User: The target is an Fe2OG dioxygenase domain-containing protein from Chlorophyta.

Target sequence: MQPQDGGFSPAVRDLLYERTGVDYDSCLINFYEDGKCGMRYHVDPLYGKWTPHQAVVSLGDTRTFIFREISDYDSRWLYRVSNGDMVHMFGDCQDRLQHCIRVERRADDAGPRMSLVFKQRIRGEDGAFLLP

Starting nanobody, numbered sequentially along the chain: QVQLVESGGGLVQAGGSLRLSCAASGFNFEDYITYWYRQAPGKEREWVAAINDNGDSTRYADSVKGRFTISRDNAKNTVYLQMNSLKPEDTAVYYCNVADAFIIRLGDQYWGQGTQVTVSA

Folding the sequences together gives this model.
Amino acid sequence: MQPQDGGFSPAVRDLLYERTGVDYDSCLINFYEDGKCGMRYHVDPLYGKWTPHQAVVSLGDTRTFIFREISDYDSRWLYRVSNGDMVHMFGDCQDRLQHCIRVERRADDAGPRMSLVFKQRIRGEDGAFLLP
Amino acid sequence: QVQLVESGGGLVQAGGSLRLSCAASGFNFEDYITYWYRQAPGKEREWVAAINDNGDSTRYADSVKGRFTISRDNAKNTVYLQMNSLKPEDTAVYYCNVADAFIIRLGDQYWGQGTQVTVSA
Repeated sequence: MQPQDGGFSPAVRDLLYERTGVDYDSCLINFYEDGKCGMRYHVDPLYGKWTPHQAVVSLGDTRTFIFREISDYDSRWLYRVSNGDMVHMFGDCQDRLQHCIRVERRADDAGPRMSLVFKQRIRGEDGAFLLP
Repeated sequence: QVQLVESGGGLVQAGGSLRLSCAASGFNFEDYITYWYRQAPGKEREWVAAINDNGDSTRYADSVKGRFTISRDNAKNTVYLQMNSLKPEDTAVYYCNVADAFIIRLGDQYWGQGTQVTVSA
């Protein structure tokens, strides 16, 4: 599944600000058609472009989201993320933890799910994006 | 069992002040983002204010900025909403709510009874 970056409505931006305190300005979408679709353990590098804030909103079927310590793969936290749940990543999350969407045993173990991945661009003092 | 109880509402004249309290049992407020919402008759529930889990950041809806202050008292495990310069349009039932810093439900949330604030002209 390839992410897709794009703008989003002011109402969604306001809701995210109310719940997280972050003014998100970017959104990309991942699709998970069934239980055999997932996302391997990874971090989302900031590339000098993104602030550490990331919000992952789940729509559709419930999946298992897992954090694990980079320094100790046996240290893990499992969350069932259902329709309308948001995982809020911030601080040193991308430096200390990896995350994934677990691939299930069989395709019919989960129905379709979409994630909306919200990110925030670093801005200079003039308010423009620091990098394109 | 997590419980939140709102109190401190009442009838007040425009320009007056009230302080609302949100008392928690079963958890410490320091571990959660705490929100105040309000709902006027016939309207959707709207966000009013938030204080982050470590207490170093507060946020307010534009309609209340400069008039309302959210704060906490760790010794009493209580979050407050100080409401000054009250206007009739502040009339509503006020609710508090919490979210884990990592997992935030955007949809259905558990709501208590709330506390009624009525501001007379």

Expert: All structures and binding outcomes here are computed predictions, not measurements.

User: In the nanobody's CDR3, Ile104 packs against the target's Arg19 and Met86 and makes a backbone-to-backbone hydrogen bond with Met86. What does isoleucine 104 to asparagine do?

Expert: Predicted affinity falls sharply, and the mutant has no reliable pose. Asparagine could still make the backbone bond, so the likely problem is a polar amide replacing the hydrocarbon that covers Met86 and the stem of Arg19. The starting design remains the incumbent.

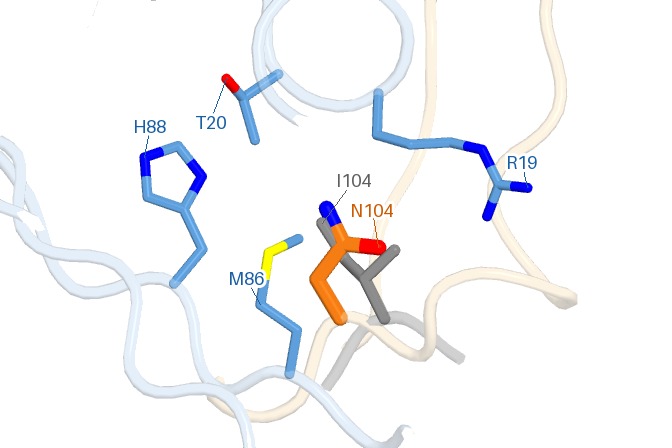
Isoleucine 104 to asparagine near target Arg19, Thr20, Met86 and His88, with the old side chain gray, the new one orange and target residues blue. The close-ups each come from a single predicted structure, whose polar contacts are dashed; only those that persist from model to model count as bonds in the text.

User: Arg59 in CDR2 hydrogen-bonds to the backbone of target Tyr17 and Glu18, and rests on Tyr17 and Gly21. What about arginine 59 to tryptophan?

Expert: Predicted affinity falls, so the incumbent stays. The tryptophan bonds to the target's Thr20 backbone and lies against Val22, His53 and His88. Other contacts shift too: the nanobody's Ile33 reaches Phe90, but its Trp47 leaves Glu18 and its Tyr35 loses a bond to the Arg19 backbone. Tryptophan has one hydrogen-bond donor where arginine has several, and probably cannot hold this target helix in the same way.

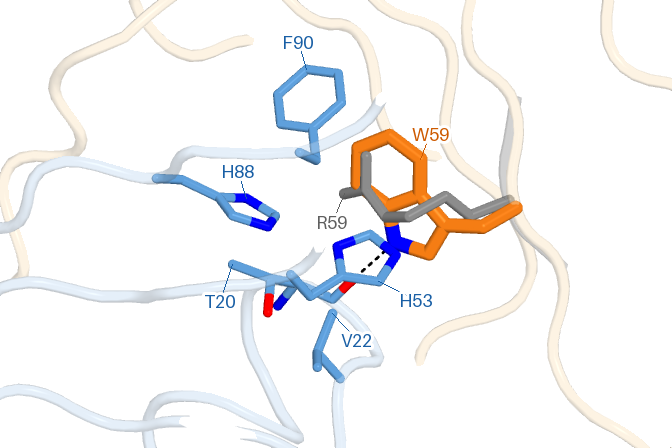
Arginine 59 to tryptophan, with the old binder overlaid on the new pose, near target Thr20, Val22, His53, His88 and Phe90.

User: Tyr35 in CDR1 leans on the target's Arg19 and hydrogen-bonds to its backbone. How does tyrosine 35 to tryptophan fare?

Expert: There is a large fall in predicted affinity, with no dependable model of the complex. Tryptophan is still aromatic, but it lacks the hydroxyl, and its wider ring may crowd Arg19. The incumbent keeps tyrosine.

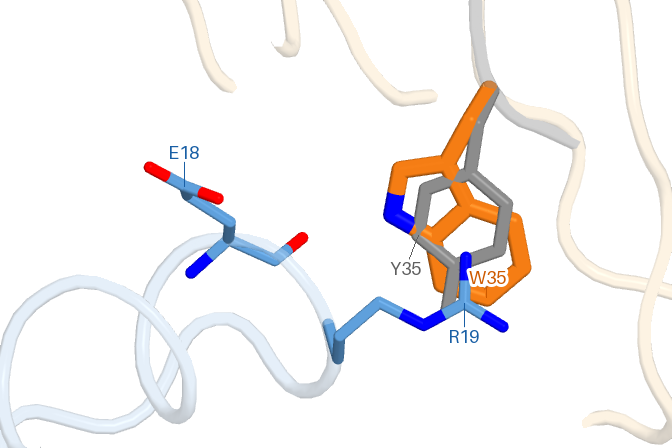
Tyrosine 35 to tryptophan, overlaid on the earlier pose, beside target Glu18 and Arg19.

User: Arg105 in CDR3 forms a salt bridge with target Asp85, while its backbone bonds to Arg19. What happens with arginine 105 to leucine?

Expert: The mutant finds no convincing pose, and predicted affinity falls steeply. Leucine cannot pair with a carboxylate, which suggests that the salt bridge helps hold the loop in place. Arginine stays.

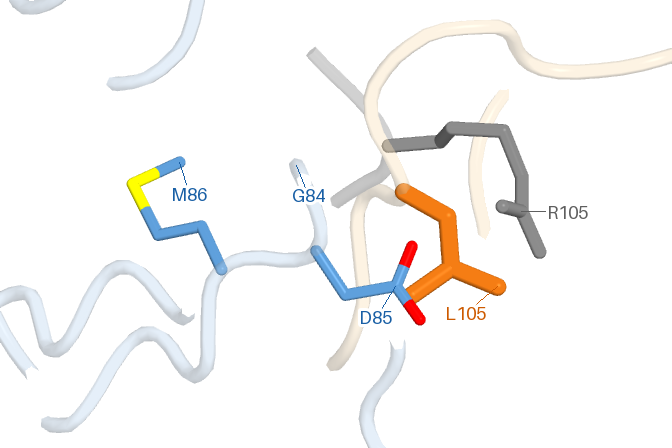
Arginine 105 to leucine, overlaid on the earlier pose, beside target Gly84, Asp85 and Met86.

User: Further along CDR3, Gln109 hydrogen-bonds to the target's Arg19. And glutamine 109 to aspartate?

Expert: Predicted affinity holds about steady. Aspartate turns the hydrogen bond into a salt bridge with Arg19, while the nanobody's Ala101 loses its backbone bond to target His88. The two changes may offset each other, and the incumbent stands.

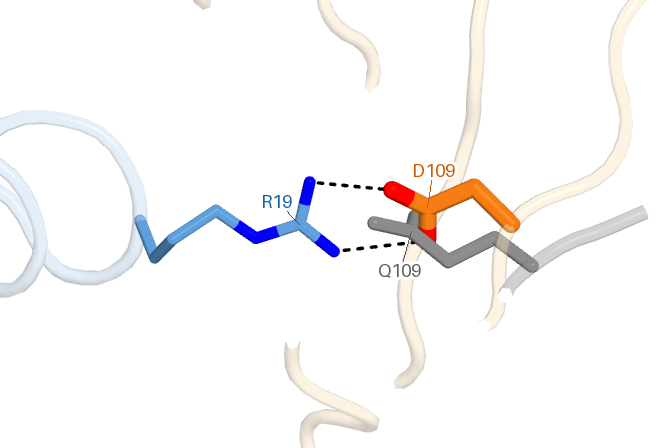
Glutamine 109 to aspartate next to target Arg19.

User: Phe102 in CDR3 sits against target Phe90 and pairs backbone to backbone with His88. What comes of phenylalanine 102 to aspartate?

Expert: Predicted affinity falls a long way, and the placement of the nanobody becomes uncertain. A carboxylate is costly to strip of water, and this aromatic patch probably offers little in return. The mutation is not kept.

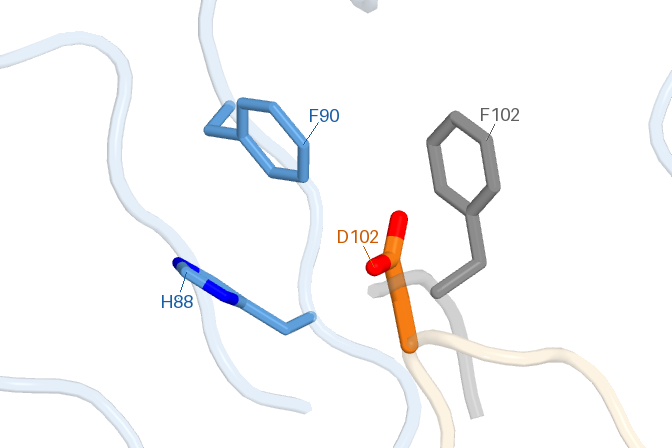
Phenylalanine 102 to aspartate near target His88 and Phe90.

User: Back at the nanobody's Ile104, which covers target Arg19 and Met86, what does isoleucine 104 to glycine give?

Expert: It gives a steep fall in predicted affinity and no trustworthy pose, so isoleucine stays. Glycine removes the side chain and makes the backbone more flexible. Together with the asparagine mutant, this suggests that the site needs nonpolar bulk.

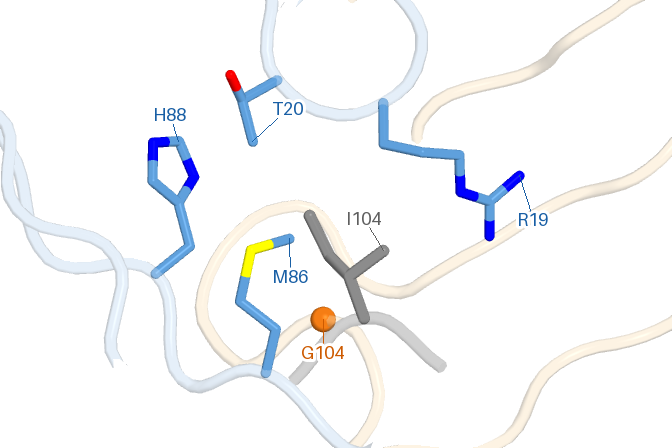
Isoleucine 104 to glycine, overlaid on the earlier pose, near target Arg19, Thr20, Met86 and His88.

User: Gly107 in CDR3 only grazes the target's Gly84. What is the effect of glycine 107 to aspartate?

Expert: Predicted affinity is essentially unchanged, and the incumbent stays. The aspartate makes no lasting contact, but its neighbours rearrange. The nanobody's Arg105 and Leu106 gain contacts with target Arg80, Gly84 and Asp85, and give up contacts with Arg19 and Val57. The loop seems to trade one arrangement for a comparable one.

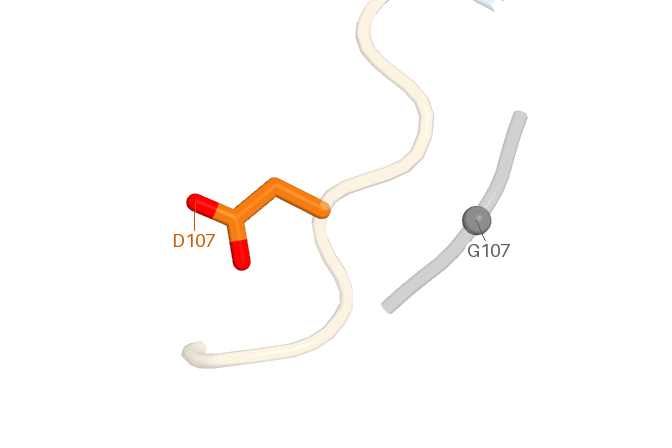
Glycine 107 to aspartate, with the old binder overlaid on the new pose and no target residue close enough to draw.

User: The incumbent's Arg59 still bonds to the backbone of target Tyr17 and Glu18. How about arginine 59 to valine?

Expert: Predicted affinity falls heavily, and no clear pose emerges. Valine is short and its side chain cannot donate hydrogen bonds. Tryptophan retains some reach and one donor, which may explain its smaller loss. Arginine is retained.

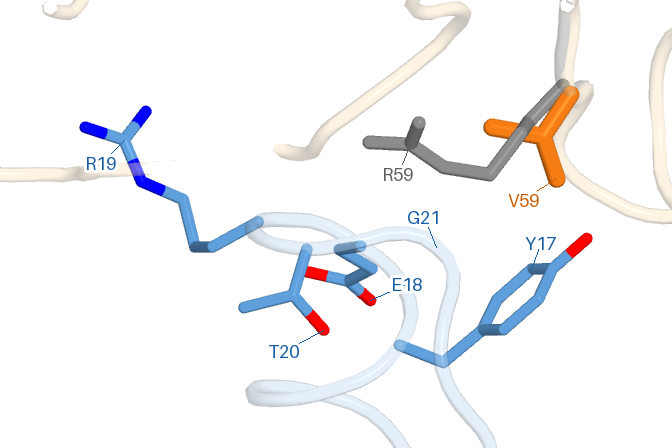
Arginine 59 to valine, overlaid on the earlier pose, beside target Tyr17, Glu18, Arg19, Thr20 and Gly21.

User: Ile103 in CDR3 nestles against target Tyr79 and Val87. What follows from isoleucine 103 to glycine?

Expert: A large fall in predicted affinity follows, without a credible pose. Glycine presumably uncovers that hydrophobic patch and loosens the stretch of CDR3 that pairs with the target's strand. The incumbent is unchanged.

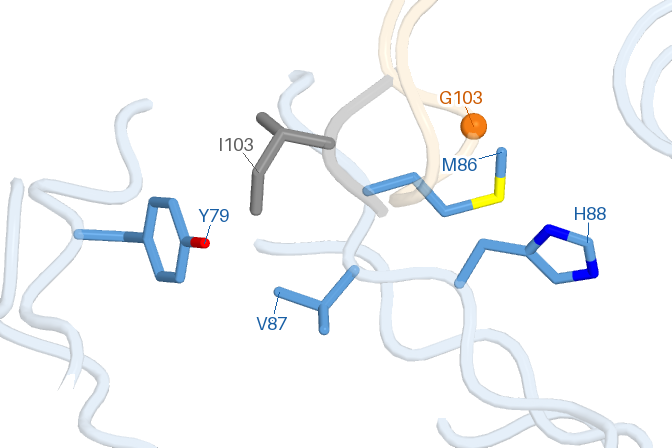
Isoleucine 103 to glycine, overlaid on the earlier pose, near target Tyr79, Met86, Val87 and His88.

User: Returning to the nanobody's Phe102, with its ring on target Phe90 and its backbone bonded to His88, what does phenylalanine 102 to valine do?

Expert: Predicted affinity rises, and this mutant becomes the incumbent. Valine keeps the backbone bond to His88 and packs against Tyr79 instead of Phe90. The nanobody's Asp108 also gains a salt bridge with Arg19. Valine is nonpolar, unlike aspartate, and its branched shape favors an extended backbone, which may suit the strand pairing.

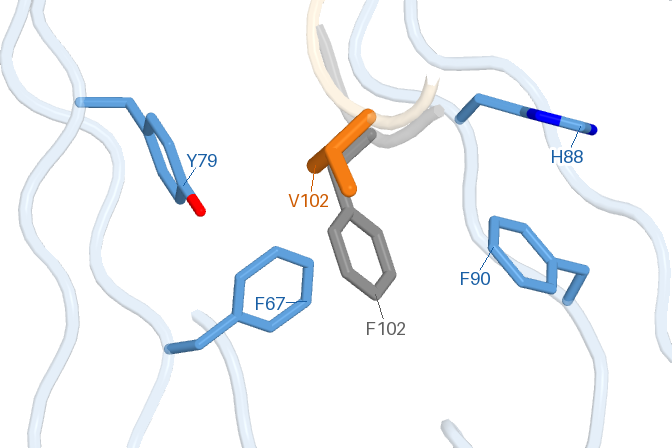
Phenylalanine 102 to valine near target Phe67, Tyr79, His88 and Phe90.

User: In this incumbent, Ile104 touches target His88 as well as Arg19 and Met86. What about isoleucine 104 to glutamate?

Expert: Predicted affinity falls drastically, and the complex has no well-defined pose. Glutamate might seem a natural partner for Arg19, but the position apparently needs hydrophobic packing, as the asparagine and glycine mutants also suggest. The incumbent keeps isoleucine.

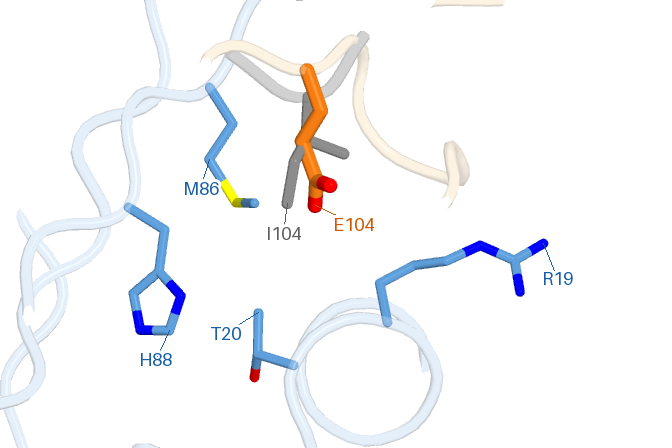
Isoleucine 104 to glutamate near target Arg19, Thr20, Met86 and His88.

User: The nanobody's Gly107 now has no stable contact with the target. How does glycine 107 to arginine turn out?

Expert: Predicted affinity hardly moves. The arginine lies against target Leu15, while the nanobody's Asp108 loses its salt bridge with Arg19. Since either charge is tolerated, position 107 probably sits at the rim of the interface. Glycine stays.

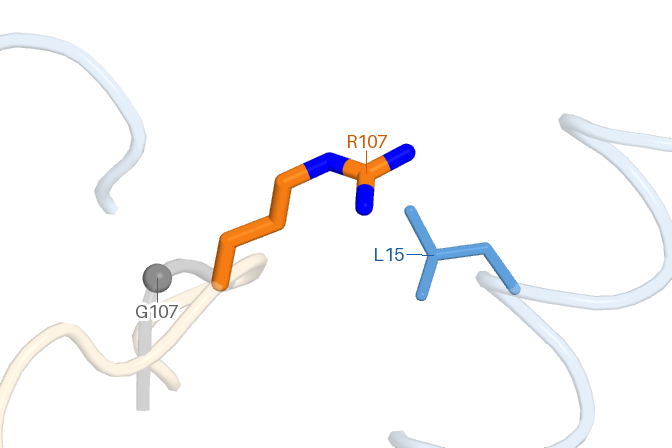
Glycine 107 to arginine beside target Leu15.

User: Gly55 in CDR2 makes no consistent target contact either. What happens with glycine 55 to glutamate?

Expert: Predicted affinity rises, making this mutant the incumbent, with Val102 carried along. The glutamate has no persistent contact with the target, and the salt bridge from the nanobody's Asp108 to Arg19 disappears. The contacts do not explain the gain.

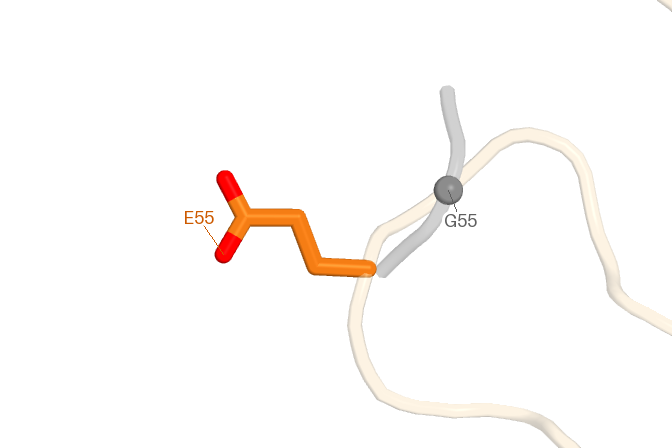
Glycine 55 to glutamate, with no target residue close enough to draw.

User: In the incumbent's CDR2, Asn52 hydrogen-bonds to the backbone of target Thr20. What does asparagine 52 to phenylalanine do?

Expert: Predicted affinity falls, and asparagine stays. The ring settles on target Arg19, Thr20 and Gly21 but cannot make the hydrogen bond. The nanobody's Arg59 swaps its bonds to the Tyr17 and Glu18 backbone for one to Gly21, and Tyr35 gains a bond to Arg19 as Tyr37 loses one. The added packing probably does not repay the disturbed polar network.

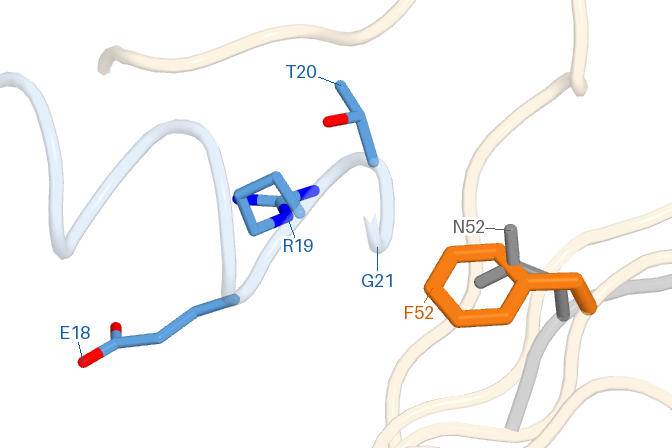
Asparagine 52 to phenylalanine near target Glu18, Arg19, Thr20 and Gly21.

User: Which design is best overall?

Expert: It is the one combining phenylalanine 102 to valine with glycine 55 to glutamate. Its predicted affinity is far above that of the starting design, though the modelled interface is only moderately certain.

Final sequence: QVQLVESGGGLVQAGGSLRLSCAASGFNFEDYITYWYRQAPGKEREWVAAINDNEDSTRYADSVKGRFTISRDNAKNTVYLQMNSLKPEDTAVYYCNVADAVIIRLGDQYWGQGTQVTVSA

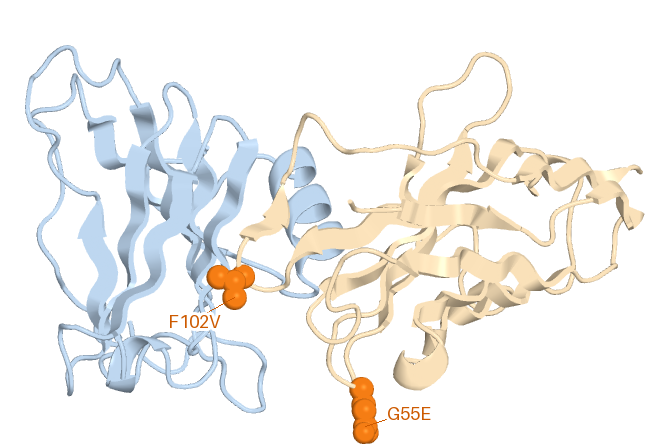
The whole final complex, with the target pale blue, the nanobody pale orange and the side chains that differ from the start as orange spheres.

User: So what does this target want from a binder?

Expert: The predictions favor a CDR3 that runs along the target's strand, with nanobody residues 102, 104 and 106 bonding backbone to backbone with His88, Met86 and Gly84. This stretch does best with branched, nonpolar side chains: Val102 on Tyr79, Ile103 on Tyr79 and Val87, and Ile104 on Arg19, Met86 and His88. Leu106 adds packing, and Arg105 supplies a positive partner for Asp85.

At the target's helix, the predictions favor hydrogen bonds. The nanobody's Tyr35, Tyr37, Asn97 and Gln109 surround Arg19, while Asn52 and the long Arg59 bond to the helix backbone. Positions 107 and 109 accept the charges tried without a clear gain, and glutamate is favored at 55 for reasons the contacts do not reveal.

The changes predicted to weaken binding, and so to avoid, are acidic residues at 102 or 104, asparagine at 104, glycine at 103 or 104, replacing Arg59 or Arg105 with a hydrophobic residue, and bulkier aromatic side chains at 35 or 52.